Scientist: The target is an HTH marR-type domain-containing protein from Gammaproteobacteria.

Target sequence: MITHADISERIALRRLAQSIGEIREASSDLTLQAAHMFLLIAVQPGITSKEIIRETGFSQSSCSRNLAMLSKIHRLGKPGLDLVTAEEDPAERRRKALRLTSKGKELAARLADIHK

Starting minibinder sequence: SKMTKKEKRELLIEAAKDIIAAAKFQLYKAKKKSSKKLFKKILKEMQNILKALESGKVSLKDIEKMAKKFEKKYGSLPELKEAIKDFMAVFALQ

Predicted starting complex, target first:
């Protein structure tokens, strides 16, 4: 017998599945780690890769690889997704602030709309 | 415990938003003009039901009439079938 709690759970999980589908529409090859990083950048504009590593436990090499996929330039000479960009911090030249591009902001807005 | 009318209305609102999200995604990725036209119509019709729900001024009986017409039109579409099924199931909850 289906209950109120069962229907409520299905609705919540379907919204999550829809969010994942929206991210996958941007790229069928996007890793779960890259999607996770995209969302952290979306909610914390200016976050650095060092801060992402601290929060997630991702390896430095994995973080670098996924950032390349999310940026304009991808590995092997292929264009990336152009969802994220890096800005040098003039005060701390070794730190790069991560932000969404306009394309990244459009995706983030669609994801936020699913959950309101 | 027994579900109140307020709780049922709130769950219907969430289920309607689920259908709206699915329709928006289909509209966003649609390539064919016919698919765009279809999902625009679906989106508009469910948004009208959502507005009626959110107003609090339309009885659940009248909402169910609107929902049954919606289900008759669109309930077999693979993209929406399960979301519509869950939406309709709320009316039967005790």
């Amino acid at each position: 017998m289906i209950t109120h709690a069962d229907i409520s759970e299905r609705i919540a999980l379907r919204r999550l599945a829809q969010s994942i589908g929206e991210i996958r529409e941007a790229s069928s090859d996007l890793t779960l780690q890259a999607a996770h990083m995209f969302l952290l950048i979306a909610v914390q504009p200016g976050i650095t890769s060092k801060e992402i590593i601290r929060e997630t436990g991702f390896s430095q090499s994995s973080c670098s690889r996924n950032l390349a996929m999310l940026s304009k330039i991808h590995r092997l000479g292929k264009p990336g997704l152009d969802l994220v960009t890096a800005e040098e911090d003039p005060a701390e030249r070794r730190r790069k602030a991560l932000r969404l591009t306009s394309k990244g902001k459009e995706l983030a807005a669609r994801l936020a709309d699913i959950h309101k | 415990s027994k579900m109140t009318k307020k709780e049922k209305r709130e769950l219907l609102i969430e289920a309607a938003k689920d259908i709206i999200a699915a329709a928006k995604f289909q509209l966003y990725k649609a390539k064919k003009k016919s698919s765009k036209k279809l999902f625009k119509k679906i989106l508009k019709e469910m948004q009208n039901i959502l507005k009626a729900l959110e107003s609090g001024k339309v009885s659940l009986k009248d909402i169910e009439k609107m929902a049954k017409k919606f289900e008759k039109k669109y309930g077999s579409l693979p993209e929406l079938k399960e979301a519509i099924k869950d939406f309709m199931a709320v009316f039967a909850l005790q």

All structures and binding outcomes here are computed predictions, with nothing measured.

What happens with D18E, K24A and D86E in the binder?

Colleague: Predicted affinity is much lower, and the variant cannot be placed reliably on the target. In the parent sequence, Asp18 forms a salt bridge with the target's Arg14, Lys24 with its Asp113, and Asp86 with its Arg10 and Arg14. Alanine removes a charge and the glutamates extend two others, which may upset these pairings.

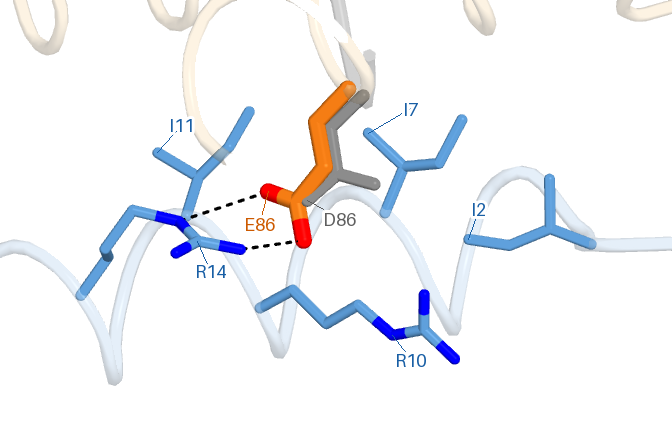
D86E near the target's Arg10 and Arg14, with the old side chain gray, the new one orange and target residues blue. Dashes in these pictures mark polar contacts in a single prediction; the text counts only contacts that most of the models share.

Scientist: What about Y28F, A89I and V90R?

Colleague: Predicted binding is sharply reduced, with no dependable model of the complex. Phenylalanine lacks the hydroxyl of Tyr28, which hydrogen-bonds to the target's Arg110. Val90 rests against the target's Ile7, which Ala89 only grazes, so a bulky, charged arginine may fit poorly there.

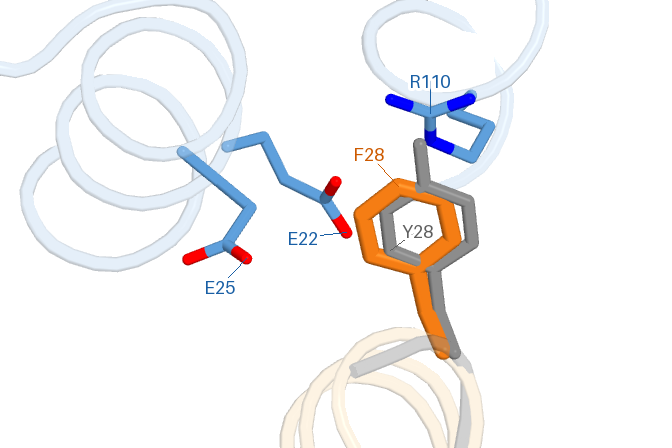
Y28F, overlaid on the parent's pose, with the target's Glu22, Glu25 and Arg110.

Scientist: And A83L alone?

Colleague: Predicted binding is essentially unchanged, so the parent stays. Like alanine, leucine lies against the target's Arg14 from the binder's fourth helix. Contacts made by the binder's Leu11 and Asp18 shift, with no apparent net benefit.

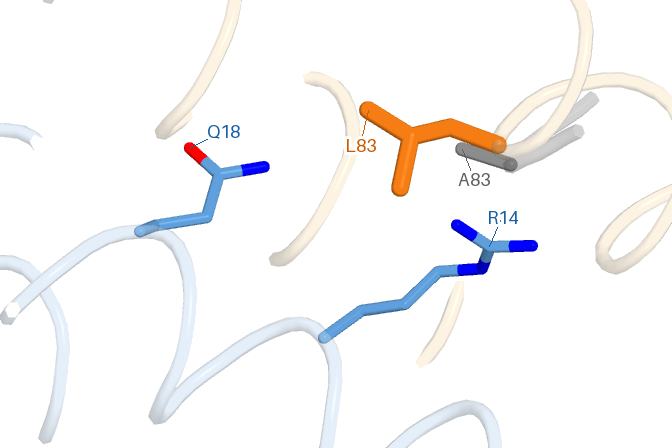
A83L beside the target's Arg14 and Gln18.

Scientist: What does A21N do?

Colleague: Predicted affinity increases, and this becomes the parent sequence. Ala21, in the first helix, touches the target's Ile114. Asparagine keeps that contact and adds a hydrogen bond to the same residue's backbone, a plausible source of the gain. The binder's Asp18 also acquires a salt bridge to the target's Arg15 and a backbone hydrogen bond with its Gln18.

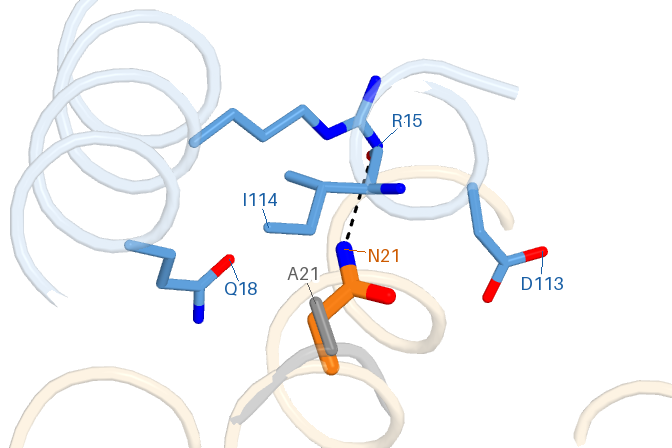
A21N with the target's Gln18, Asp113 and Ile114.

Scientist: How do L11F, D86S and V90I fare?

Colleague: This is expected to be a much weaker binder. Phe11 extends leucine's contacts with the target's His4 and Ile7 to Ser8 and Ile11, and Ile90 still meets that Ile7. However, Ser86 replaces salt bridges to the target's Arg10 and Arg14 with a hydrogen bond to Arg14, and the binder's Asp18 loses its Arg14 bridge. The extra packing apparently fails to compensate.

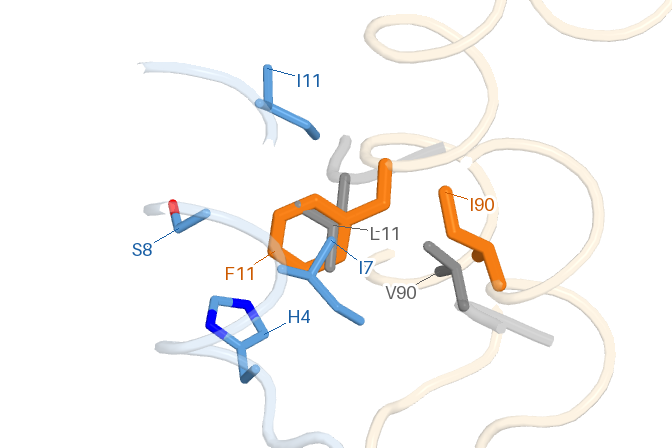
L11F and V90I around the target's His4, Ile7, Ser8 and Ile11.

Scientist: What about L11M, A83P and V90Y?

Colleague: Predicted affinity decreases greatly. Met11 keeps the target's His4 but loses its Ile7, while Tyr90 keeps Ile7 and adds a hydrogen bond to His4. Pro83 still touches the target's Arg14, but proline lacks the backbone hydrogen that helices rely on and may distort the fourth helix.

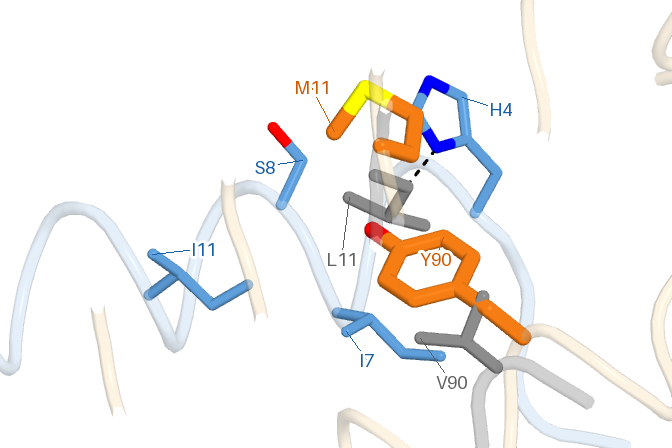
L11M and V90Y near the target's His4 and Ile7.

Scientist: And L11P, K29R and L93F?

Colleague: Predicted binding is greatly reduced, and the binder's position becomes uncertain. In the parent, Leu11 and the loop residue Leu93 both cover the target's His4 and Ile7, while Lys29 lies against its Glu25. Proline in the first helix is a plausible cause, though these mutations cannot be separated.

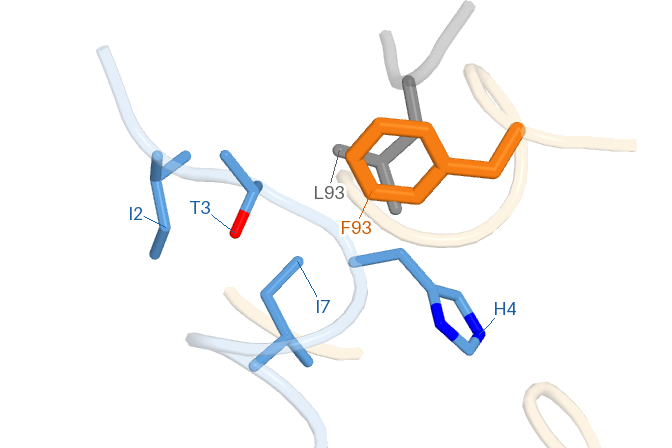
L93F near the target's Ile2, Thr3, His4 and Ile7.

Scientist: What follows from L11I, E14Q and K17L?

Colleague: Predicted affinity is lower. The binder's Ile11 gives up leucine's contacts with the target's His4 and Ile7, only brushing its Ser8 and Ile11. Gln14 hydrogen-bonds to the target's Arg15 but cannot retain glutamate's salt bridge. Leu17, like lysine, stays peripheral. Poorer packing and lost charge pairing could both contribute.

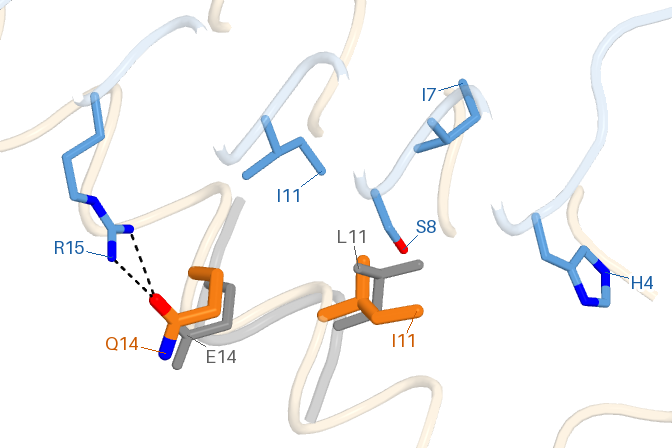
L11I and E14Q with the target's His4, Ile7, Ser8, Ile11 and Arg15.

Scientist: How about D18Y, N21Q and F25L?

Colleague: The variant is expected to be a far weaker binder. Tyr18 lies against the target's Arg14 and Arg15 without aspartate's salt bridges. Gln21 still touches the target's Ile114 but loses the backbone hydrogen bond, perhaps because it is too long. Leu25 keeps the target's Glu22 and reaches its Gln18, but leaves Gly21 and Glu25, which phenylalanine covers.

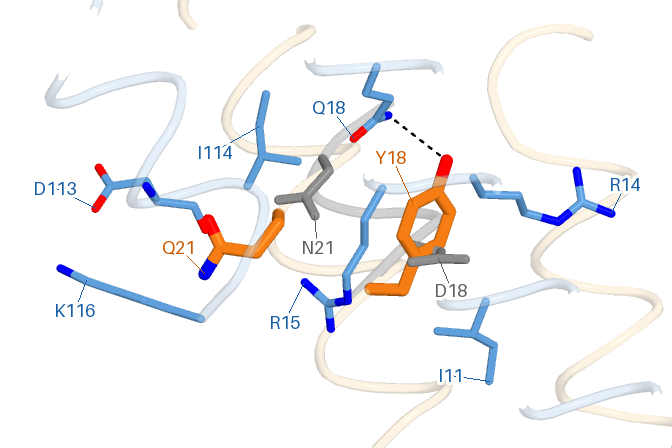
D18Y and N21Q with the target's Arg14, Arg15, Gln18 and Ile114.

Scientist: What does Q94P do?

Colleague: It leaves predicted binding about the same, and is not carried forward. Neither glutamine nor proline makes a persistent target contact from this terminal loop position, which probably explains the tolerance.

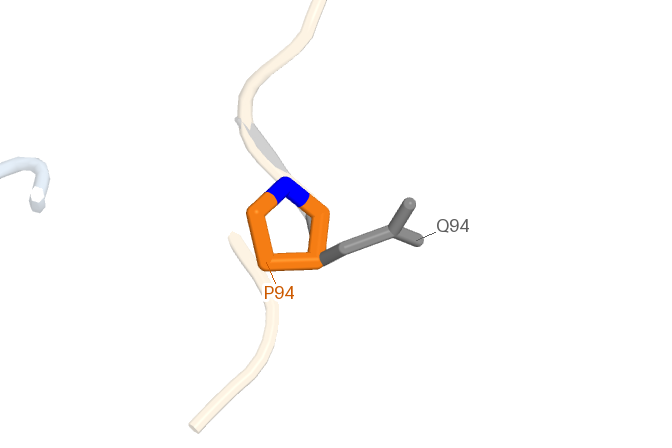
Q94P, with no target residue close enough to draw.

Scientist: And L11A, N21S and Y28R?

Colleague: Predicted affinity decreases steeply. Ala11 loses the target's Ile7 and scarcely reaches its His4. Ser21 trades the contacts with the target's Ile114 for a backbone hydrogen bond with its Gln18. Arg28 gains a salt bridge to the target's Glu22, but replaces tyrosine's hydrogen bond to its Arg110 with two nearby positive charges. The shortened side chains may cost too much contact.

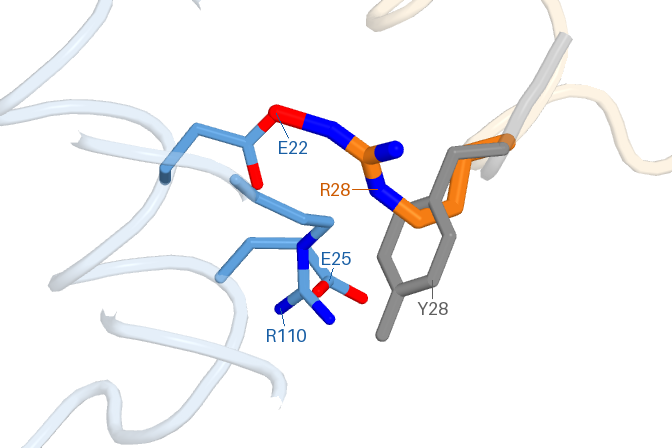
Y28R among the target's Glu22, Glu25 and Arg110.

Scientist: What about N21S, A83K and L93R?

Colleague: Predicted binding is heavily reduced, and no trustworthy arrangement emerges. Serine may be too short to bond with the target's Ile114 backbone. Judging from the parent, lysine would bring positive charge beside the target's Arg14, and arginine would replace the leucine covering its Thr3, His4 and Ile7.

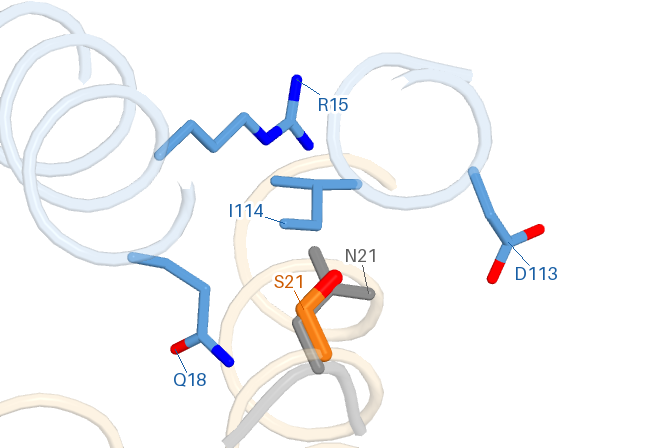
N21S with the target's Gln18, Asp113 and Ile114.

Scientist: How do A22N, A83E and D86W compare?

Colleague: Predicted affinity is far lower. Asn22, like alanine, only skims the target's Gln18, and Glu83 touches its Arg14 without a salt bridge. Trp86 reaches the target's Ile2, Ile7 and Arg10 but gives up aspartate's bridges. The binder's Asp18 also loses hold of the target's Ile11 and Arg14, suggesting that the large ring may disturb the fit.

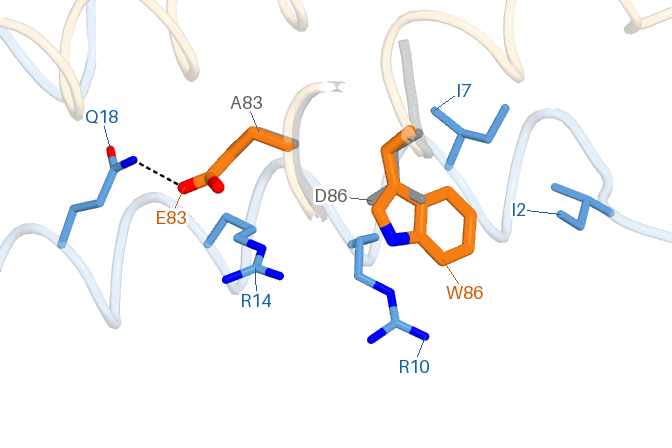
D86W and A83E near the target's Ile2, Ile7, Arg10 and Arg14.

Scientist: And D18S, E82Q and D86N?

Colleague: This is expected to be a much weaker binder. All three remove negative charge, erasing Asp18's salt bridges to the target's Arg14 and Arg15, Glu82's to its Arg10, and Asp86's to Arg10 and Arg14. Ser18 and Gln82 make only glancing contacts, and Asn86 simply lies against Arg10. Little seems to replace the lost attraction.

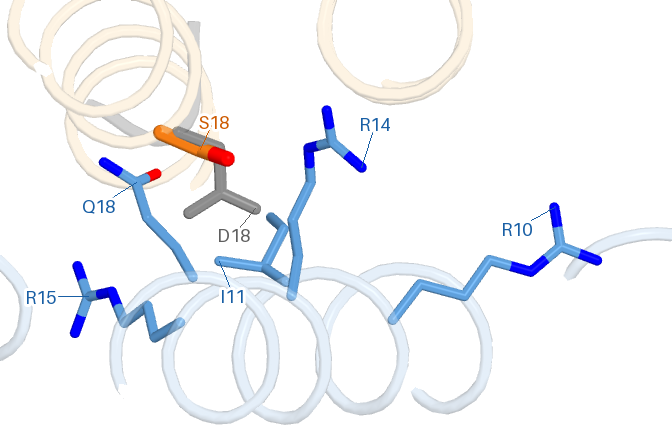
D18S near the target's Arg14, Arg15 and Gln18.

Scientist: What happens with D18V, Y28R and D86L?

Colleague: Predicted binding is improved, and all three enter the parent sequence. Both aspartates' salt bridges disappear, but Val18 keeps contact with the target's Arg14 and the backbone hydrogen bond with its Gln18. Leu86 stays against the target's Arg10 and adds its Ile7 and Ile11. Arg28 again pairs with the target's Glu22 despite the nearby Arg110, and Asn21 gains a hydrogen bond to the target's Gln18.

Scientist: So those acidic residues are replaceable?

Colleague: In this combination, yes. Well-fitting nonpolar side chains may compensate by covering the target's isoleucines and the carbon stems of its arginines. No mutation earns individual credit, and Y28R also appears in a variant with much lower predicted affinity.

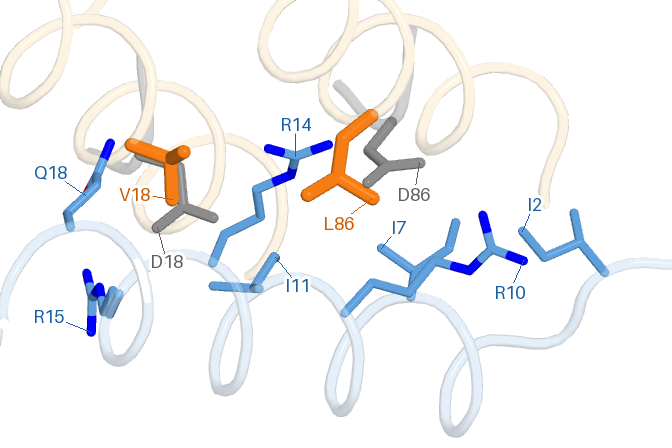
D18V and D86L with the target's Ile7, Arg10, Ile11 and Arg14.

Scientist: What about F25W, L86M and A89K?

Colleague: Predicted affinity decreases sharply. Trp25 adds the target's Gly21 to phenylalanine's contacts with its Glu22 and Glu25. Met86 loses the target's Ile7 and picks up its Arg14. Lys89, replacing a peripheral alanine, puts positive charge near the target's Arg10. Repulsion and the lost isoleucine contact are both plausible causes.

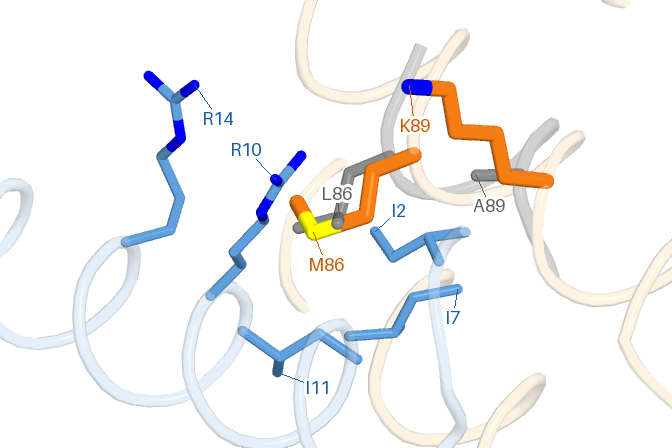
L86M and A89K near the target's Ile7, Arg10, Ile11 and Arg14.

Scientist: And E14D, A22E and A83L?

Colleague: Predicted affinity is higher, so these are carried forward. Asp14 preserves glutamate's contact with the target's Ile11 and salt bridge to its Arg15. Glu22, like alanine, only grazes the target's Gln18. Leu83 reaches the target's Arg14, which alanine no longer steadily touches, and the binder's Lys17 no longer sits close to the target's positive Arg15. These shifts may help, but A83L alone makes no clear difference in the starting design, so the cause remains uncertain.

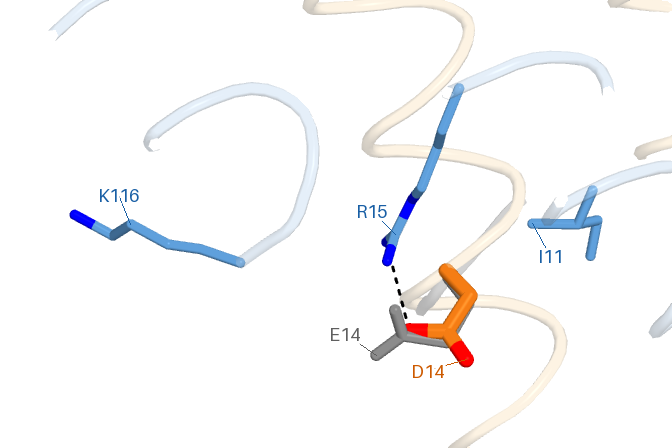
E14D with the target's Ile11, Arg15 and Lys116.

Scientist: Which design is best overall?

Colleague: That one, combining E14D, D18V, A21N, A22E, Y28R, A83L and D86L. Its interface is confidently modelled, and its predicted affinity is much higher than the starting design's.

Final sequence: SKMTKKEKRELLIDAAKVIINEAKFQLRKAKKKSSKKLFKKILKEMQNILKALESGKVSLKDIEKMAKKFEKKYGSLPELKELIKLFMAVFALQ

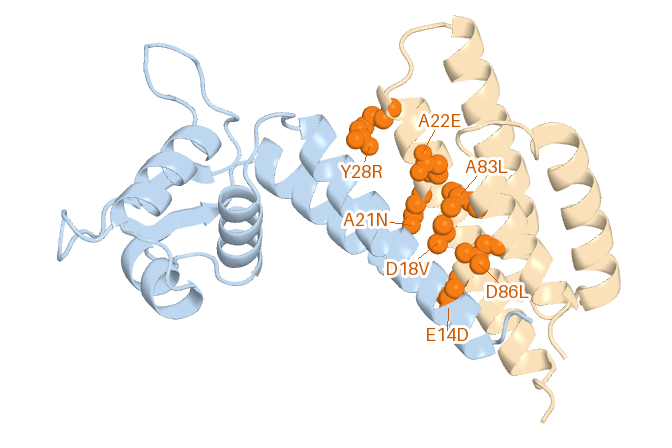
The final complex, with the target pale blue, the binder pale orange and side chains differing from the start as orange spheres.

Scientist: What does this target want from a binder?

Colleague: The predictions favor moderately sized nonpolar side chains over the target's stretch from His4 to Arg14, supplied by the binder's Leu11, Val18, Leu83, Leu86, Val90 and Leu93. They also favor asparagine at binder position 21, bonding to the target's Ile114 backbone, the only gain traced to a single mutation. The best design pairs its Asp14 with the target's Arg15, its Lys24 with Asp113 and its Arg28 with Glu22, while its Phe25 covers the target's Gly21, Glu22 and Glu25.

The predictions disfavor helical prolines, replacing the binder's Leu11 or Asn21, large rings at its positions 18 and 86, lysine at 83 or 89, and arginine at 90 or 93. These warnings are tentative because they come from combined mutations. Around the target's Arg10 and Arg14, the predictions favor giving up salt bridges only when well-fitting nonpolar contacts take their place.